# Reading a minibinder interface on a MarR family regulator

The binder covers a surface of a bacterial MarR family transcriptional regulator that spans helices, loops and strands and mixes charged with nonpolar side chains. The binder itself has 65 residues and two helices.

Target sequence: MSTSDHRIFSPTALHEPMMPSLGGMLGRVHRQWRTAITKAVTPLGITEARWTVMVHLSKLGEGCTQGALAADLCIEMPSLSRTLSQLEAQRLIERRSVDGDRRARSLWFTPAGIDCLRELEARIESVRQHLYRGLSDERLNALADSLGIIESNARQLIRPNEPEERSQ

Starting binder: STRRLRRIFDRLRIIRRAARELNEELRRLLRRGINPGRTRRMIRRVERIIRVLSRIVQGIFDRLI

Here is the predicted structure of the unmutated complex.
């Protein structure tokens, strides 16, 4: 009698006794994290859409195009355009024309935008520190390592023939 | 320390912004035909610096934000 229980090797069977769904938990934690940031930055008059755009522009760097920013945010161009218009109306960003390409305008923080970004980043840092309470550096590093492994496995599943992304 | 890393992050972004402002000026010179060979070489060098700065900034971003 040669029977093997394929359920022993199911990812669901391996971790189901510990929690209902790791993927669901990760999504819920991420959304709550974003909500905590949005509440923390409410006194700055910045919605979730606007602080998200400012943070990603800071990451990509001033001078990037609207198209590059939309791709990084994984949102549609009309939605980004609305948020950028709101940020312009608040005088936090400006759009500069790129001569020779009427479709490519570059995105820049104004001086007020830079000051707002600093305050925003300070509040994001404060939220992170609060959320990390009760977790040792060892546990945080182990969590980050586990998430990195899961992400790498996900990338392999999505794009199996691409070279591994270099760590760091 | 997080405070030191934040300070480095801030300084690098200032330098990157300045480099991109410089490239905007260099592209204006190029459009005006001012020393086009030299101007193009300067733009390429500044773009390499911006790429290096961006890699470092993005790595720090992942640790701070």
């Amino acid at each position: 009698m040669s029977t093997s229980d394929h359920r022993i090797f199911s990812p669901t069977a391996l971790h189901e006794p510990m929690m209902p769904s790791l993927g669901g938990m990760l999504g819920r934690v991420h959304r709550q994290w974003r909500t905590a940031i949005t509440k923390a930055v409410t006194p700055l008059g910045i919605t979730e859409a606007r602080w998200t755009v400012m943070v990603h522009l800071s990451k990509l760097g001033e001078g990037c195009t609207q198209g590059a920013l939309a791709a990084d945010l994984c949102i549609e161009m009309p939605s980004l355009s609305r948020t950028l218009s709101q940020l312009e109306a608040q005088r936090l960003i400006e759009r500069r024309s790129v001569d020779g390409d009427r479709r490519a305008r570059s995105l820049w923080f104004t001086p007020a935008g830079i000051d707002c970004l600093r305050e925003l980043e300070a509040r994001i840092e404060s939220v992170r520190q609060h959320l990390y309470r009760g977790l040792s550096d060892e546990r945080l590093n182990a969590l980050a390592d586990s998430l990195g492994i899961i992400e790498s496995n996900a990338r392999q599943l999505i794009r199996p023939n691409e070279p591994e992304e270099r760590s760091q | 320390s997080t405070r030191r890393l934040r300070r480095i992050f801030d300084r690098l972004r200032i330098i990157r912004r300045a480099a991109r402002e410089l490239n905007e000026e260099l592209r204006r010179l190029l459009r005006r035909g001012i020393n086009p060979g030299r101007t193009r070489r300067m733009i390429r060098r500044v773009e390499r610096i911006i790429r290096v700065l961006s890699r470092i900034v993005q790595g720090i971003f992942d640790r701070l934000i």

All structures and binding effects here are computed, and none has been measured. Each variant is made from, and compared with, the best design so far, called the parent sequence. Changes are always in the binder.

## 1. Positions 16 and 20

When tyrosine in place of Arg16 and threonine in place of Arg20 are introduced, the predicted complex is far weaker. Both arginines sit on the first helix and hydrogen bond to target backbone, Arg16 at Ser58 and Lys59, Arg20 at Gly61 and Glu62. The variant has no reliable modelled placement. Losing long hydrogen bond donors is a plausible cause, though neither change is isolated.

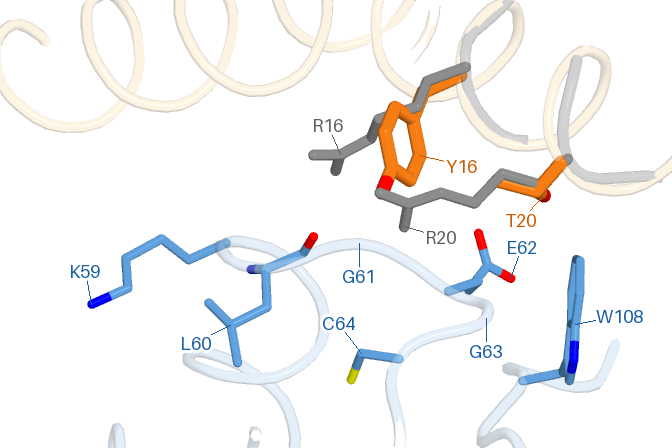
Tyr16 and Thr20 (orange) in place of arginines (gray), overlaid on the parent pose near target Lys59, Gly61 and Glu62 (blue). Each close-up shows one of several predicted models, with close polar atoms joined by dashes; the text goes by what most predictions agree on, which may be fewer bonds.

## 2. Position 17

Relative to the parent sequence, tryptophan in place of Arg17 greatly weakens the predicted association. Arg17 forms a salt bridge with target Glu62, lies against target Trp108 and hydrogen bonds to the backbone of target Phe109. No dependable pose emerges with tryptophan, whose rigid, neutral ring probably cannot reproduce this combination.

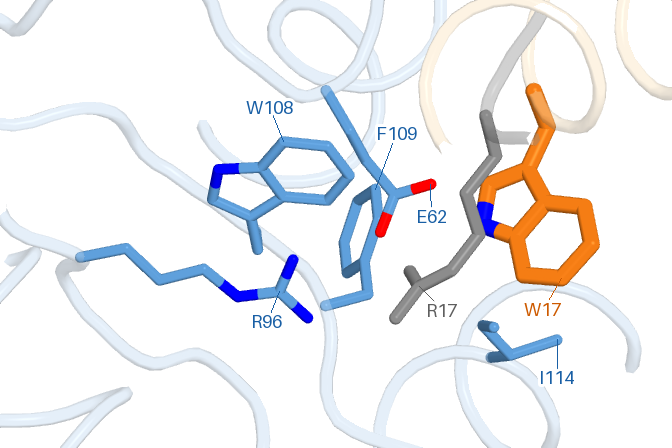
Tryptophan in place of Arg17, with target Glu62, Trp108 and Phe109.

## 3. Positions 6 and 64

With asparagine in place of Arg6 and aspartate in place of Leu64, binding is expected to be greatly reduced. Arg6 pairs with target Glu121 and Glu125, while the backbone of Leu64, on the second helix, hydrogen bonds to target Arg128. The variant's placement is uncertain, but removing a positive charge and adding a negative one may suit this acidic patch poorly.

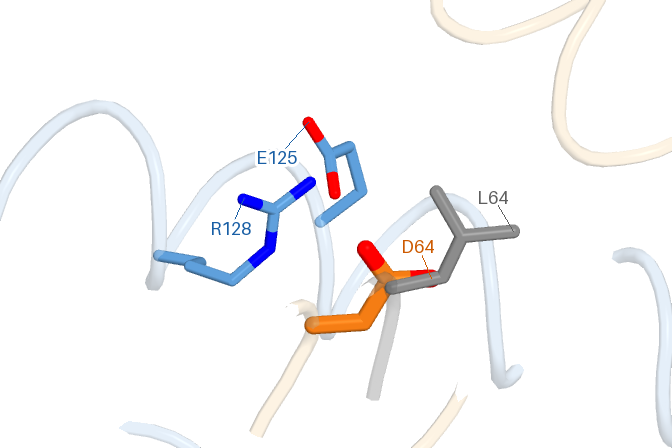
Aspartate in place of Leu64, with target Glu125 and Arg128.

## 4. Positions 13, 17 and 24

When glutamine in place of Arg13 and tyrosines in place of Arg17 and Glu24 are introduced, the modelled complex is far weaker. The original residues form salt bridges with target Glu121, Glu62 and Arg96, respectively. Neutral replacements cannot keep these pairings, but without a trustworthy pose their individual effects remain unclear.

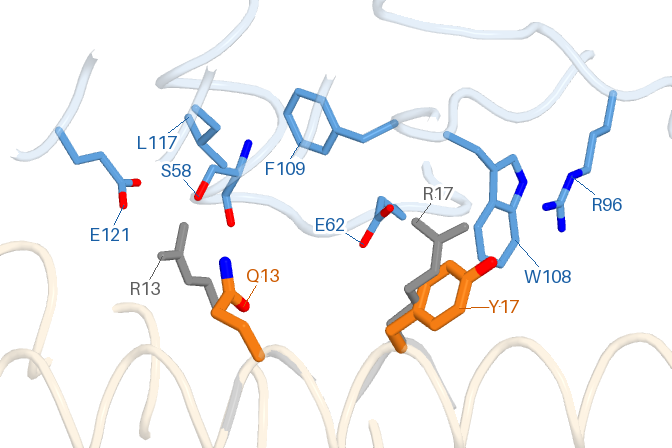
Gln13 and Tyr17 in place of arginines, overlaid on the parent pose near target Glu62, Trp108 and Glu121.

## 5. Positions 63, 64 and 65

Relative to the parent sequence, lysine in place of Arg63, histidine in place of Leu64 and methionine in place of Ile65 weaken the computed association. Arg63 only grazes target Arg128, which hydrogen bonds to the backbone of the next two binder residues. Ile65 also rests on target Glu121. The variant cannot be placed reliably, and these contacts do not explain the loss.

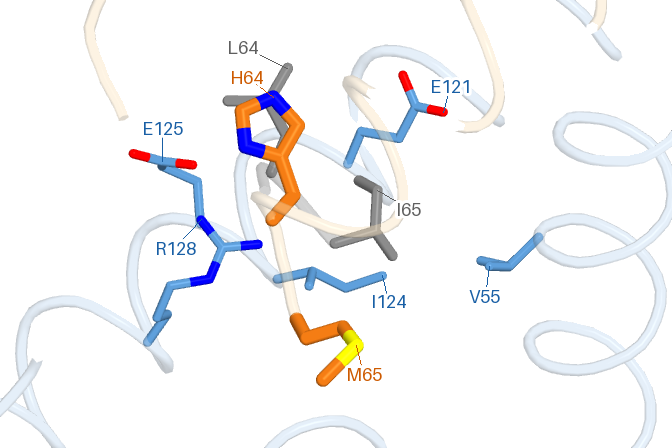
His64 and Met65 in place of leucine and isoleucine, overlaid on the parent pose near target Glu121 and Arg128.

## 6. Positions 6, 20 and 65

With glutamine in place of Arg6, glycine in place of Arg20 and tryptophan in place of Ile65, predicted binding is roughly maintained. Position 6 loses its salt bridges and position 20 its hydrogen bonds to the target loop. Meanwhile, Trp65 settles against target Val55 and Ile124, and binder Arg16 meets target Gly61. New nonpolar packing may offset the polar losses. The starting design remains the parent sequence.

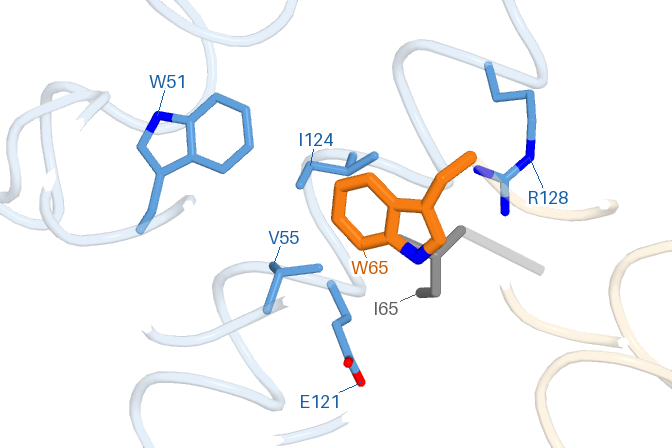
Tryptophan in place of Ile65, with target Val55 and Ile124.

## 7. Position 6

When tryptophan in place of Arg6 is introduced, the predicted complex is tighter. The salt bridges to target Glu121 and Glu125 give way to packing against both and a hydrogen bond to Glu125. Glutamate has a hydrocarbon stem, which probably suits the broad ring. Nearby, binder Asp10 exchanges its closeness to target Glu121, a like charge, for a salt bridge with target Arg118. Trp6 is carried forward.

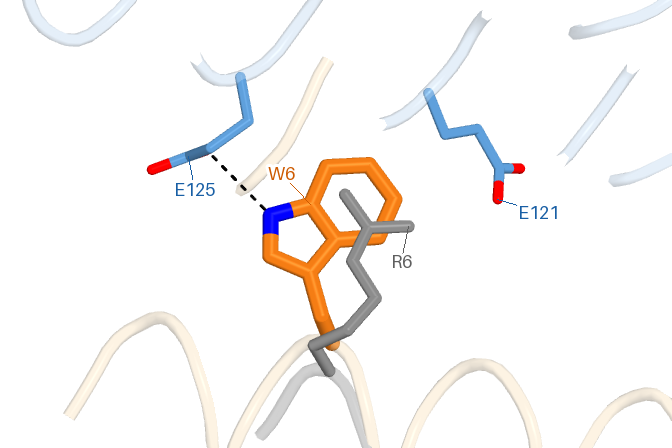
Tryptophan in place of Arg6, with target Glu121 and Glu125.

## 8. Positions 13, 16 and 31

Relative to the parent sequence, lysine in place of Arg13, phenylalanine in place of Arg16 and tyrosine in place of Arg31 sharply weaken the modelled association. Arg13 engages target Ser58 and Glu121, Arg16 bonds to the target backbone from Ser58 to Leu60, and Arg31 touches target Asp99. No clear binding mode is found. Phenylalanine's side chain cannot donate hydrogen bonds, making it one possible cause.

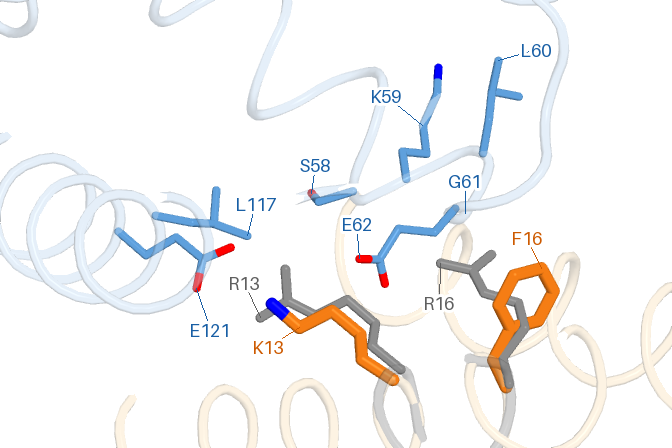
Lys13 and Phe16 in place of arginines, overlaid on the parent pose near target Ser58, Lys59 and Glu121.

## 9. Position 17

With methionine in place of Arg17, binding is expected to fall steeply. Methionine is long and flexible, but offers neither a charge for target Glu62 nor a donor for the backbone of target Phe109, and the variant's pose is unresolved. Taken with the tryptophan result at this position, this suggests that arginine's charged tip matters more than its bulk.

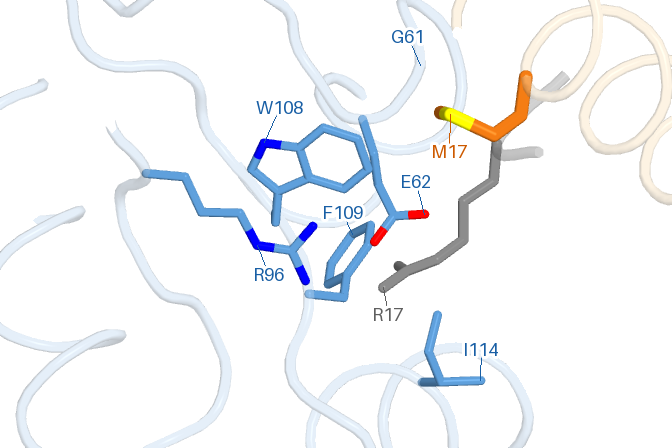
Methionine in place of Arg17, with target Glu62, Trp108 and Phe109.

## 10. Positions 2, 6 and 51

When isoleucine in place of Thr2, arginine in place of Trp6 and glutamate in place of Arg51 are introduced, the computed complex is weaker. Position 2 nearly loses contact with target Glu125, and position 51 has no steady partner before or after. Arg6 pairs with target Glu125, but the ring's packing disappears, as does the bridge from binder Asp10 to target Arg118. This fits a reversal of variant 7, although the other changes may contribute.

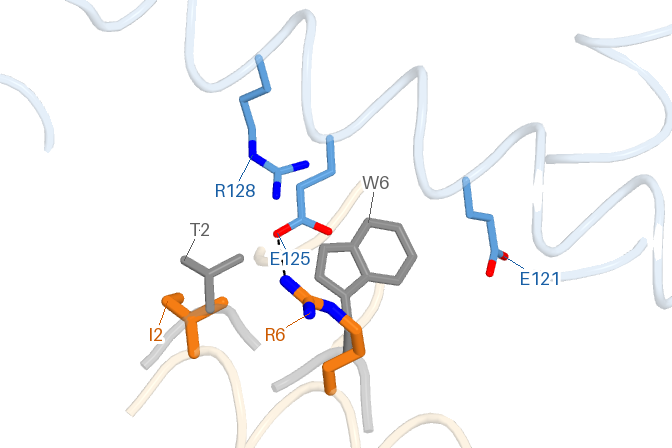
Ile2 and Arg6 in place of threonine and tryptophan, with target Glu121 and Glu125.

## 11. Positions 2, 3 and 58

Relative to the parent sequence, arginine in place of Thr2, proline in place of Arg3 and histidine in place of Gln58 strengthen the predicted association. Arg2 keeps the packing against target Glu125 and adds a salt bridge to it, despite approaching the positive target Arg128. Position 3 has no lasting contact either way, and His58 lies against target Lys59 as glutamine does. The new bridge is a plausible but unisolated cause. All three changes are carried forward.

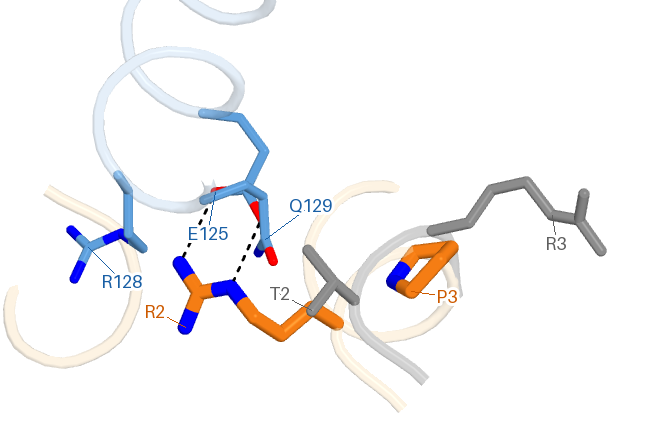
Arg2 and Pro3 in place of threonine and arginine, with target Glu125 and Arg128.

## 12. Positions 10 and 61

With tyrosines in place of Asp10 and Phe61, predicted binding is reduced. Tyr10 touches target Arg118 but cannot keep aspartate's salt bridge. Tyr61, like phenylalanine, covers target Val55 and Lys59. The cost could come from the lost charge pair, the added hydroxyl at position 61, or both.

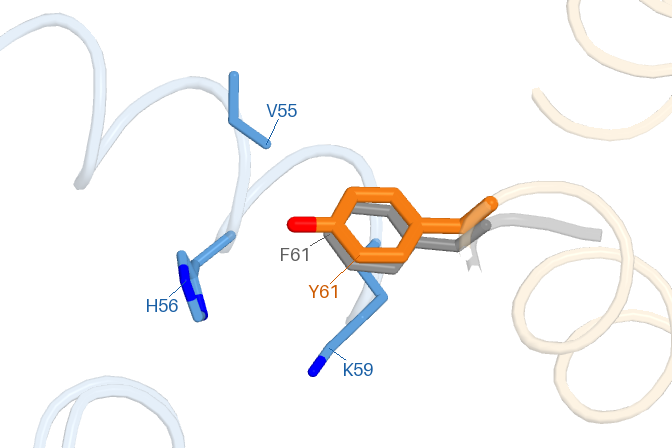
Tyrosine in place of Phe61, with target Val55, His56 and Lys59.

## 13. Position 20

When glutamate in place of Arg20 is introduced, the modelled complex is far weaker. Arg20 hydrogen bonds to the target backbone from Leu60 to Glu62 and leans on target Trp108, whereas the variant finds no convincing placement. Glycine is tolerated here alongside other changes in variant 6, so losing arginine may be only part of the cost. A negative charge is probably repelled by the backbone carbonyls and target Glu62.

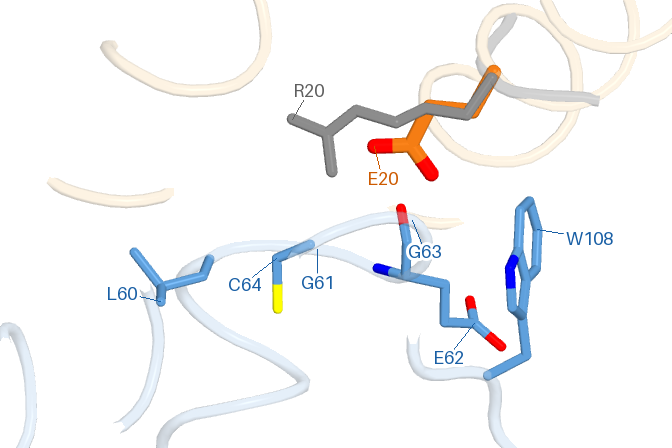
Glutamate in place of Arg20, overlaid on the parent pose near target Gly61, Glu62 and Trp108.

## 14. Positions 14 and 61

Relative to the parent sequence, valine in place of Ile14 and glutamate in place of Phe61 greatly weaken the computed association. Position 14 loses only a glancing contact with target Arg118. Position 61 gives up its packing against target Val55 and Lys59 and brings a like charge near target Glu121, making it the likelier cause. Binder Arg16 also loses its bonds to the backbone of target Lys59 and Leu60.

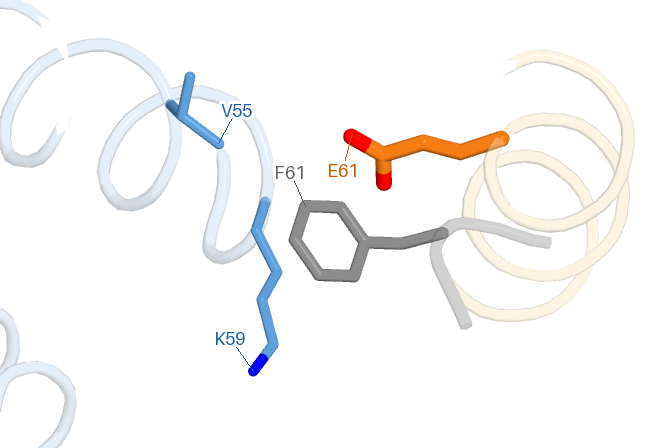
Glutamate in place of Phe61, with target Val55 and Lys59.

## 15. Positions 24 and 65

With leucine in place of Glu24 and phenylalanine in place of Ile65, binding is expected to be enhanced. Leu24 stays against target Trp108 but gives up the hydrogen bond to it and the salt bridge with target Arg96. Where Ile65 offers a backbone hydrogen bond to target Arg128, Phe65 nestles among target Val55, Leu117, Glu121 and Ile124. Burying this largely nonpolar patch probably helps, although neither change is tested alone.

Binder Trp6 also gains packing against target Leu117 and Arg118, while binder Arg13 trades its polar bonds to target Ser58 and Glu121 for contact with target Glu62. Both changes are carried forward.

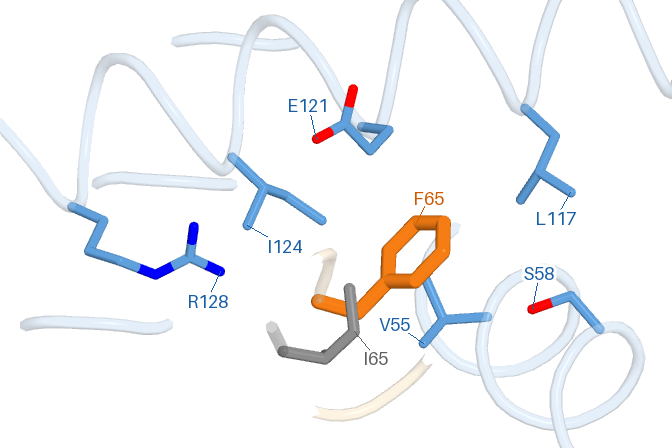
Phenylalanine in place of Ile65, with target Val55, Leu117, Glu121 and Ile124.

## 16. Positions 6, 61 and 65

When arginine in place of Trp6, tryptophan in place of Phe61 and isoleucine in place of Phe65 are introduced, the predicted complex is far weaker. Trp61 keeps the same partners, but Ile65 only skims target Ile124 and Arg128, and position 6 loses its ring packing. Binder Arg6 and Arg13 both form salt bridges with target Glu121, which apparently cannot compensate. The parent sequence is retained.

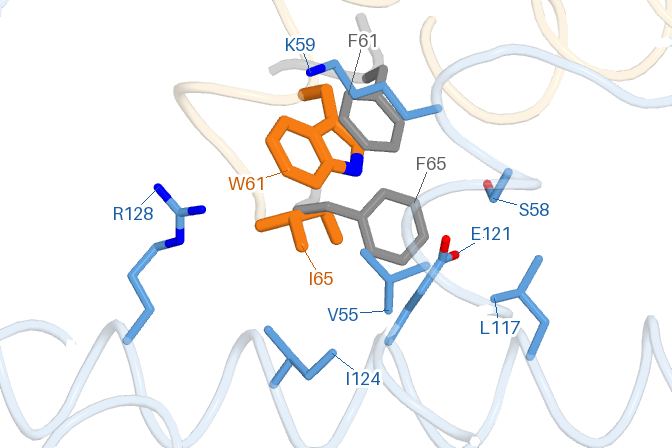
Trp61 and Ile65 in place of phenylalanines, with target Val55, Lys59 and Ile124.

## What this target wants from a binder

The best design is variant 15, predicted to bind far better than the start. It carries Arg2, Pro3, Trp6, Leu24, His58 and Phe65.

Final binder: SRPRLWRIFDRLRIIRRAARELNLELRRLLRRGINPGRTRRMIRRVERIIRVLSRIVHGIFDRLF

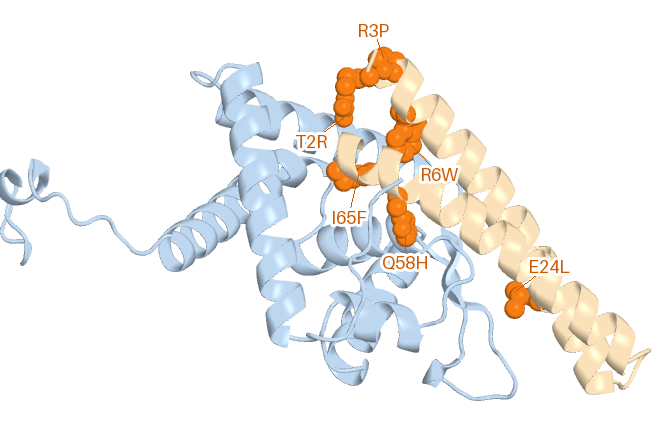
The final complex, with the target pale blue, the binder pale orange and side chains that differ from the start as orange spheres.

The predictions favor aromatic side chains against the target's helices: binder Trp6 on target Leu117, Arg118 and Glu121, binder Phe61 on target Val55 and Lys59, and binder Phe65 on the patch around target Val55 and Ile124. Only the benefit of Trp6 is isolated by a single change.

Along the target loop around Glu62, they favor binder arginines at 17 and 20, and probably 16, whose tips hydrogen bond to exposed backbone. Salt bridges from binder Arg2 to target Glu125 and binder Glu21 to target Arg96 appear to support the interface, while position 24 accepts leucine against target Trp108.

The predictions argue against nonpolar replacements for Arg17, negative charge at 20 and probably 61, and giving up aromatic packing for salt bridges simply because the target surface nearby is acidic.